Designing a minibinder against an SRPBCC domain protein

The target is an SRPBCC domain-containing protein from Cytophagales, possibly one domain of it: MKTTDDIEKRTLTITRTFDVPRALAWDAWTQPEHIAKWWGPKGMKVSIRKHDFREGGEWEYSMPMPNGQEFMSFGKYSRIVKPELIETSANFVPMTEGVTIVATFADKGDKTDFVFKVIHPTEAYCKQQEDMGFFNGWGSVFEGLSKYLLTLV

The starting design is a helical minibinder of 91 residues: SPEEELRELLREVEEELRFIFSVEAGEQAYLKLIIQAFLYDLKQRIRDFLERYEEYSEEERRRAVREWKREFREIKELVEILLRLVEEERR

This is the structural model for those sequences.
């Protein structure tokens, strides 16, 4: 039986404060036109293959690489509490598979406190993902998201 | 020898991985993340192969050298693209 301590040992967490209202940060995570702008490499056309934004709905994005390869990310929404929480299964093949993302958005007036948690299937996989550069990589992605969000204000 | 070639390749992959960690990618952060994953996976495969080196045939050893050198070159092409895109964004 899983416990809170067990889950924490296989969870990696990034926190950020975005200099935009929560509604904009939420929209960037939930509307396909925004996702297509920050989710993949700039200048490459991100294909939104599925985006059924509801509990039980599936999402699937194709991300072209400059060398012509396509990479897939996909998952299934398990919990949505608009505008503060999204929980989804997630796969970013082949980098990361079989994880659960919990994204939360806290209202701070004209700012948003964002928490990005990734729950891994095992402690060993969690450590492997950390060693692969989870914090450096996703940290950089959210720096890019912060800049993108500022273009919306 | 194939062993020496793999150990040199491993050093080069590790150096490239450290370099990529240092890159401020801006709006190209997702491309950086993918490159990191490719480099890390290649590093682990070379290390695992070297730990069990004596279990492989000479043909398997030479194939590993050939294939993984090619793979590293392909990853470095992505790194060059990343660096050009990052530089263009700073203008």
């Amino acid at each position: 039986m899983k416990t809170t301590d067990d889950i924490e040992k296989r969870t990696l967490t990034i926190t950020r404060t975005f200099d935009v209202p929560r509604a904009l940060a939420w929209d960037a995570w939930t509307q396909p036109e925004h996702i297509a702008k920050w989710w993949g490499p700039k200048g490459m056309k991100v294909s939104i293959r599925k985006h059924d934004f509801r509990e039980g709905g599936e999402w699937e994005y194709s991300m072209p690489m400059p060398n012509g390869q396509e990479f897939m990310s996909f998952g299934k929404y398990s919990r949505i509490v608009k505008p503060e929480l999204i929980e989804t299964s997630a796969n970013f093949v082949p980098m990361t598979e079989g994880v659960t993302i919990v994204a939360t958005f806290a209202d701070k007036g004209d700012k948003t406190d964002f928490v990005f948690k990734v729950i891994h299937p095992t402690e060993a996989y969690c450590k492997q993902q950390e060693d692969m550069g989870f914090f450096n990589g996703w940290g950089s992605v959210f720096e890019g998201l912060s800049k993108y969000l500022l273009t919306l204000v | 020898s194939p062993e020496e070639e793999l150990r040199e390749l491993l050093r080069e992959v590790e150096e490239e991985l450290r370099f990529i960690f240092s890159v401020e990618a801006g709006e190209q952060a997702y491309l950086k993340l993918i490159i990191q994953a490719f480099l890390y996976d290649l590093k682990q495969r070379i290390r695992d192969f070297l730990e069990r080196y004596e279990e492989y045939s000479e043909e398997e050893r030479r194939r590993a050298v050939r294939e993984w050198k090619r793979e590293f070159r392909e990853i470095k092409e992505l790194v060059e693209i990343l660096l050009r895109l990052v530089e263009e964004e700073r203008r």

Every structure and outcome here is computed by a model, and none has been checked by experiment.

The site is largely hydrophobic, lined by target M65, F71, M95, M132, W138 and V141 and bordered by loops carrying K42 and P66. The binder's second helix lies along it, presenting A29, Y30, L31, L33, I34, A37, F38 and Y40. The first helix, the loop after it and the third helix add further contacts. Each round makes one or more replacements in the template, the best design so far.

What happens with A29P+Q36N, both in the binder's second helix?

Result: The design ranks lower, and the template stays. Binder A29 rests against target S140 and V141, while Q36 only grazes the same target helix. The variant has no reliable placement. Proline may disturb the binder's backbone, but its effect cannot be separated from that of the shorter amide at 36.

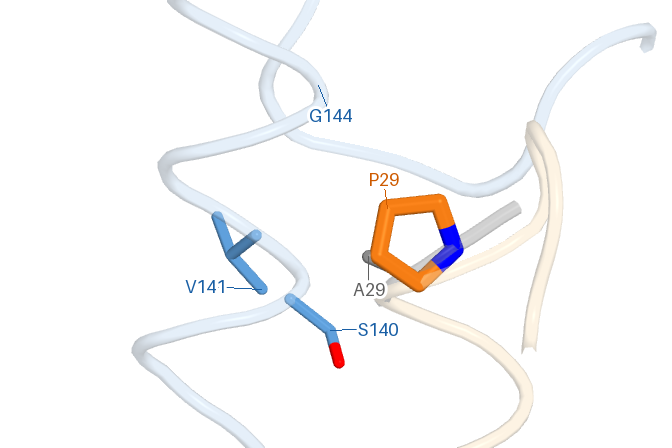
A29P near target S140, V141 and G144, with the old side chain gray, the new one orange and target residues blue. Each close-up shows one of several predicted models, with close polar atoms joined by dashes; a bond that most other predictions lack is treated as absent in the text.

How does the binder fare with A29W+Y40K, which adds one aromatic ring and removes another?

Result: The ranking is about the same, so neither is kept. W29 lies against target N136 instead of S140 and V141. K40 merely brushes target M132, where tyrosine covered Q128, D131 and M132. The binder shifts, losing a hydrogen bond to target K42 but reaching M44 and P94, so gains may offset losses.

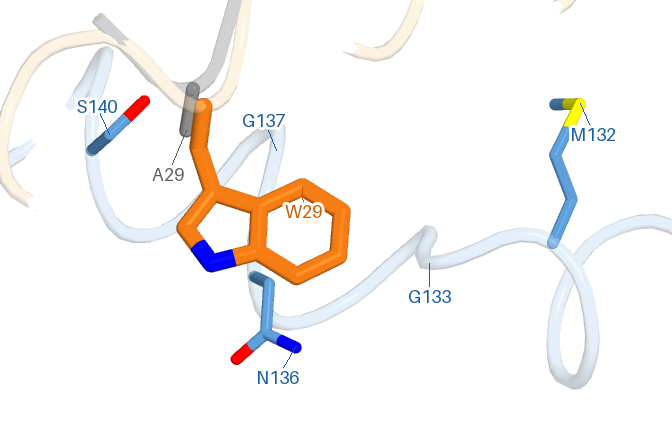
A29W near target N136, G137 and S140, with the old binder laid onto the new pose.

What about A29M+A37D, a flexible chain and an acid in place of alanines?

Result: Predicted affinity falls sharply, and the pair is dropped. The model cannot settle on a position for this variant. In the template, binder A37 sits against target M95 and M132, nonpolar neighbors that probably offer a charge little compensation for shedding water. M29 may also contribute.

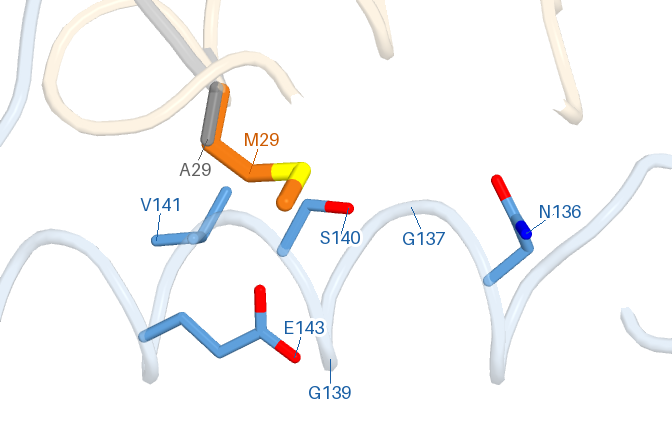
A29M near target N136, S140 and V141, with the variant laid onto the earlier design's pose.

Where does A29R+I34V leave the design?

Result: It ranks far lower than the template, and its placement is uncertain. Arginine brings a long, charged chain to a spot facing target S140 and V141, while valine trims the side chain that meets target M65 and M95. Either could be costly.

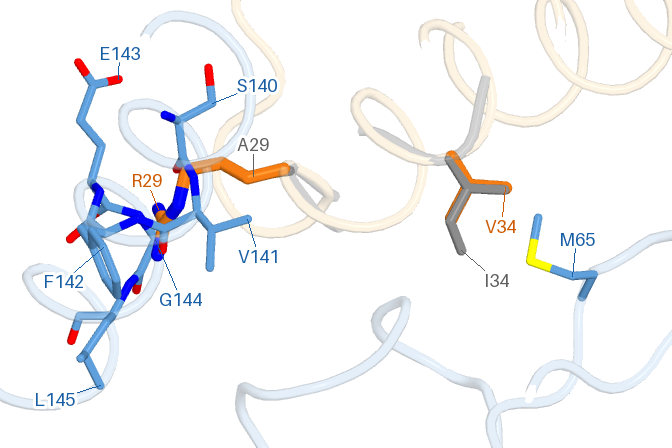
A29R+I34V near target M65, S140 and V141, with the variant laid onto the earlier design's pose.

What does L33I do, moving a side chain's branch point toward the backbone?

Result: Predicted affinity holds about steady, and leucine stays. Binder L33 touches target M95, G137 and W138, whereas isoleucine touches G137 and V141. One set of nonpolar contacts seems to serve about as well as the other.

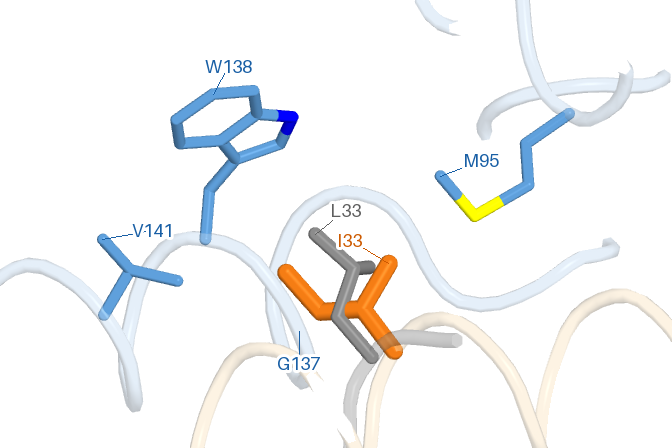
L33I with target M95, G137, W138 and V141.

Suppose the second helix takes neighboring aromatic rings, Q36Y+A37F. What follows?

Result: The predicted effect is strongly negative, and the template stands. No dependable pose emerges. Binder A37 already reaches target M95 and M132 with just a methyl group, so a ring may crowd them, although the tyrosine could share the blame.

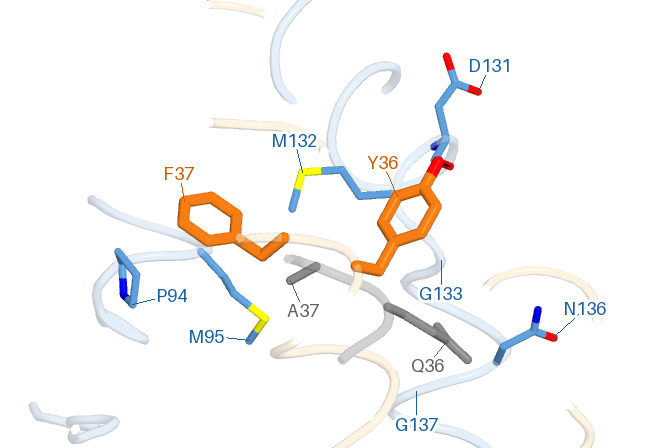
Q36Y+A37F with target P94, M95, M132 and N136.

What does A29L do on its own?

Result: The ranking hardly moves, and alanine is retained. Like tryptophan, leucine trades target S140 and V141 for N136. The binder shifts, its Q28 losing a hydrogen bond to the backbone of target K42 as its Q36 gains one to the backbone of M132. Bulk at 29 can apparently be accommodated, with no net benefit.

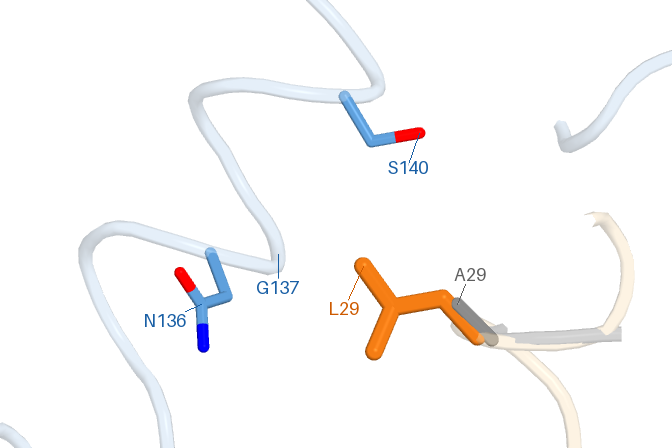
A29L near target N136, G137 and S140, with the old binder laid onto the new pose.

What comes of Y30F, which removes a hydroxyl from the second helix?

Result: Predicted affinity rises, and this design becomes the template. Tyrosine lay against target W39, G40 and M63. Phenylalanine keeps W39 and G40 and also reaches P41, F71, W138 and V141. Without a polar tip to satisfy, the ring probably settles more easily among these nonpolar side chains.

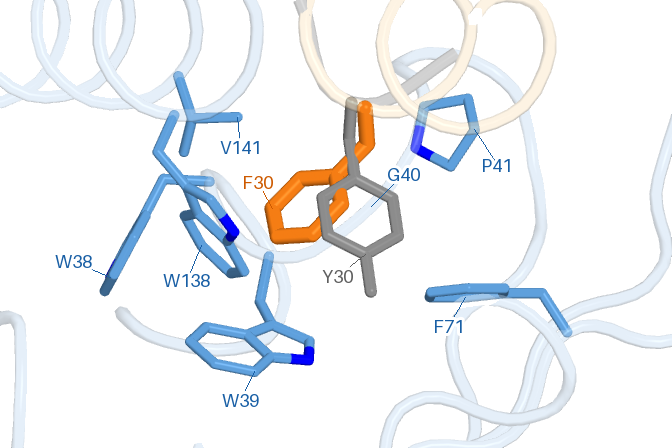
Y30F with target W39, G40, P41, F71, W138 and V141.

With F30 in place, how does L33D+A37M compare?

Result: It ranks lower and is set aside. Aspartate gives up leucine's contacts with target M95, G137 and W138 and meets only G133, while M37 lies against P94 and M95 in a shifted pose. Putting a charge into this hydrophobic patch is a plausible cause, as is the added bulk at 37.

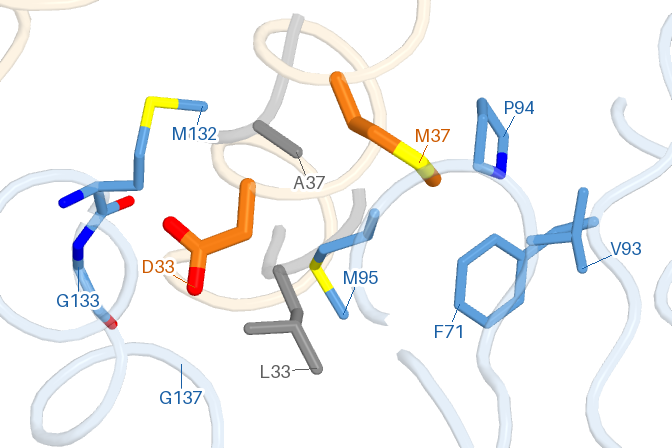
L33D+A37M with target P94, M95, M132, G133 and G137.

And A29I+L31E, a branched side chain and an acid early in the second helix?

Result: The predicted effect is negative, so the template is unchanged. Binder L31 was nestled against target P41 and P66, but glutamate scarcely reaches P41. I29 meets target N136 as the binder moves. Leucine at 29 made a similar move at little cost, which casts suspicion on the glutamate without isolating it.

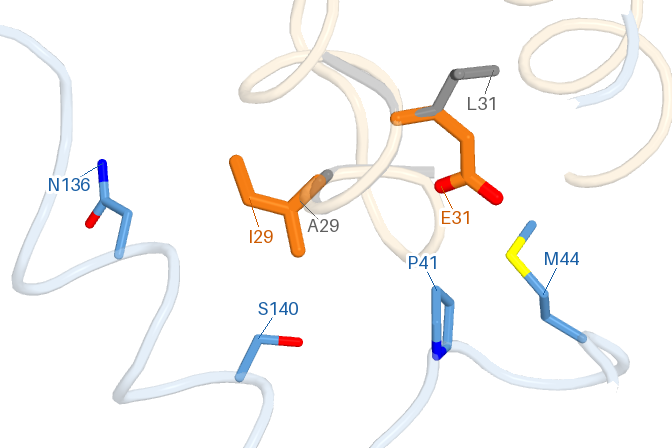
A29I+L31E near target P41, M44, N136 and S140, with the old binder laid onto the new pose.

What happens with L33F+L85R, which alters both the second and third helices?

Result: The design ranks far higher and becomes the template. F33 keeps target M95 and exchanges G137 and W138 for M132, G133 and F134, and methionines and aromatic rings generally suit phenylalanine. R85 forms a hydrogen bond to the backbone of target K42, where leucine had no lasting contact. The whole binder shifts: its E27 gains a salt bridge with target K147, its F30 reaches M95, and its F21 loses contacts with G133 and N136. The gain could come from either replacement or from the pose they produce together.

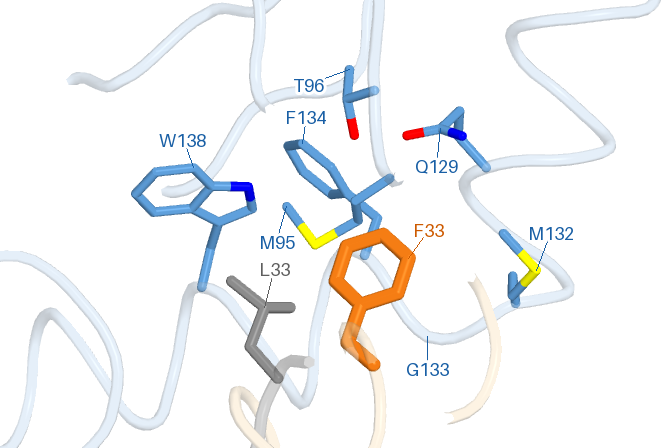
L33F with target M95, M132, G133, F134 and W138.

How does this template respond to A37D alone?

Result: Predicted affinity falls, and alanine stays. Aspartate still touches target M95 and even adds a hydrogen bond to Q129, but binder D41 and L78 lose target P94 and P66, respectively. The new bond probably does not repay the cost of a larger, charged group beside methionine.

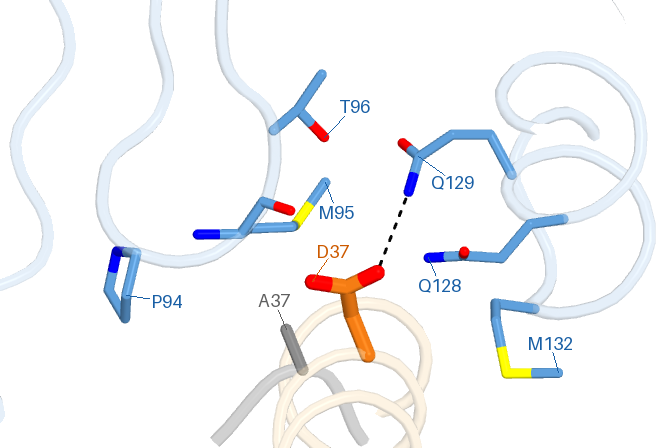
A37D with target P94, M95, Q129 and M132.

What is the effect of Q36R+I75V, lengthening one side chain and shortening another?

Result: It is roughly neutral, and neither is carried forward. Arginine preserves glutamine's hydrogen bond to the backbone of target M132 and adds one to that of D131. Position 75, in the third helix, only skims target N67 and Q69 with either residue. An extra hydrogen bond need not raise a design's rank.

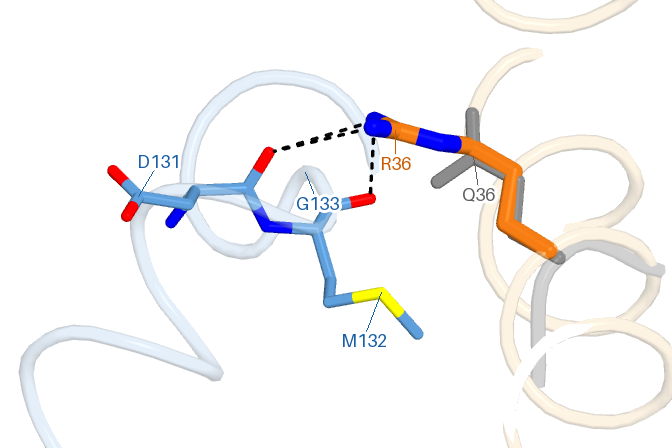
Q36R with target D131, M132 and G133.

What about F33L+Y40R, which restores leucine and exchanges a tyrosine for arginine?

Result: The predicted effect is positive, and both enter the template. L33 touches target M95, M132 and G133, much as phenylalanine did, though without F134. R40 lies along target Q128 instead of M132, and binder F38 gains target M65. Arginine may suit this more polar spot, but the round does not separate the two replacements.

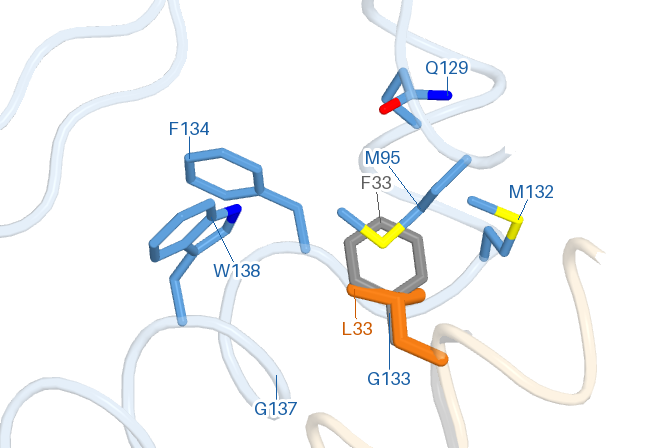
F33L with target M95, M132, G133 and F134.

How does the design fare with A37Y, a ring in place of a methyl group?

Result: It ranks far lower, and A37 remains. Tyrosine keeps target P94 and M95, adds M132 and forms a hydrogen bond to the P94 backbone. Meanwhile, binder F30 loses target G40, M95 and G137. The ring may prop the helix away from the site, gaining local contacts at the expense of those two turns away.

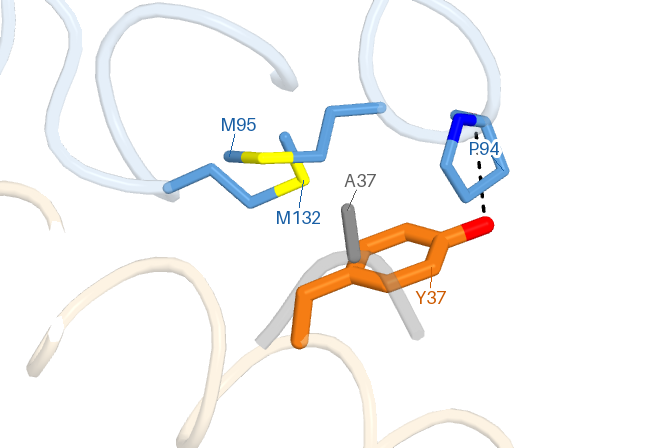
A37Y with target P94, M95 and M132.

What does R85I do, returning this third-helix position to a nonpolar residue?

Result: Predicted affinity is essentially unchanged, and the template keeps arginine. Isoleucine makes no steady contact, so the hydrogen bond to target K42 disappears, and binder I34 loses target M65. Binder E89, however, forms a salt bridge with K42, which may compensate. Arginine appears dispensable here.

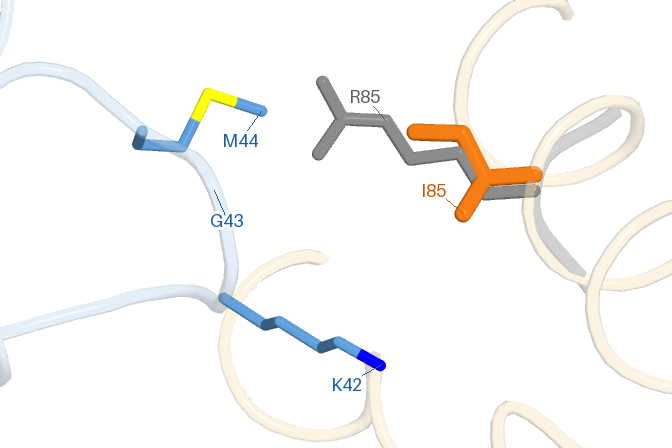
R85I with target K42, G43 and M44.

The best design overall is the one produced by F33L+Y40R. It differs from the start by Y30F+Y40R+L85R, ranks far higher, and has a confidently predicted interface.

Its sequence is: SPEEELRELLREVEEELRFIFSVEAGEQAFLKLIIQAFLRDLKQRIRDFLERYEEYSEEERRRAVREWKREFREIKELVEILLRRVEEERR

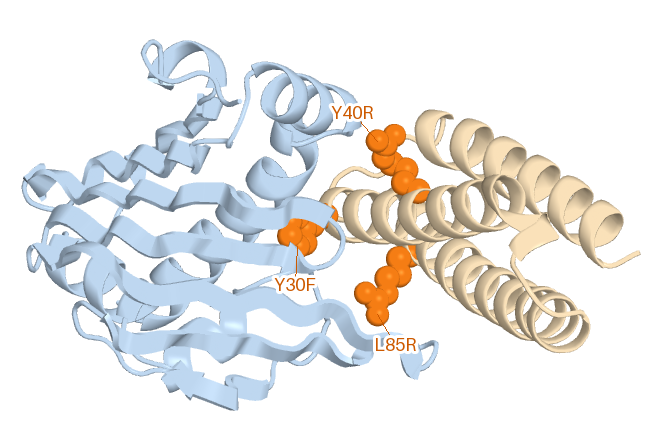
The final complex, with the target pale blue, the binder pale orange and the side chains that differ from the start as orange spheres.

What, then, does this target want from a binder? The predictions favor a helix with a closely fitting nonpolar face. The clearest preference is for phenylalanine over tyrosine at binder position 30, among target P41, F71, M95, W138 and V141. Position 33 suits a hydrophobic residue, with leucine, isoleucine and phenylalanine all accommodated. Position 37 does best as alanine against target P94 and M95. Binder L31, I34, F38, L78 and I81 complete the nonpolar surface, though none is tested alone.

Around that core, the favored design places polar side chains: E27 pairs with target K42 and K147, Q36 and R85 bond to the target's backbone, and R40 lies by Q128. Positions 29, 36 and 85 allow some variation. The predictions argue against an acid or a large ring at 37 and, less certainly because they come from paired replacements, against acids at 31 and 33, proline or arginine at 29, and a shorter side chain at 34.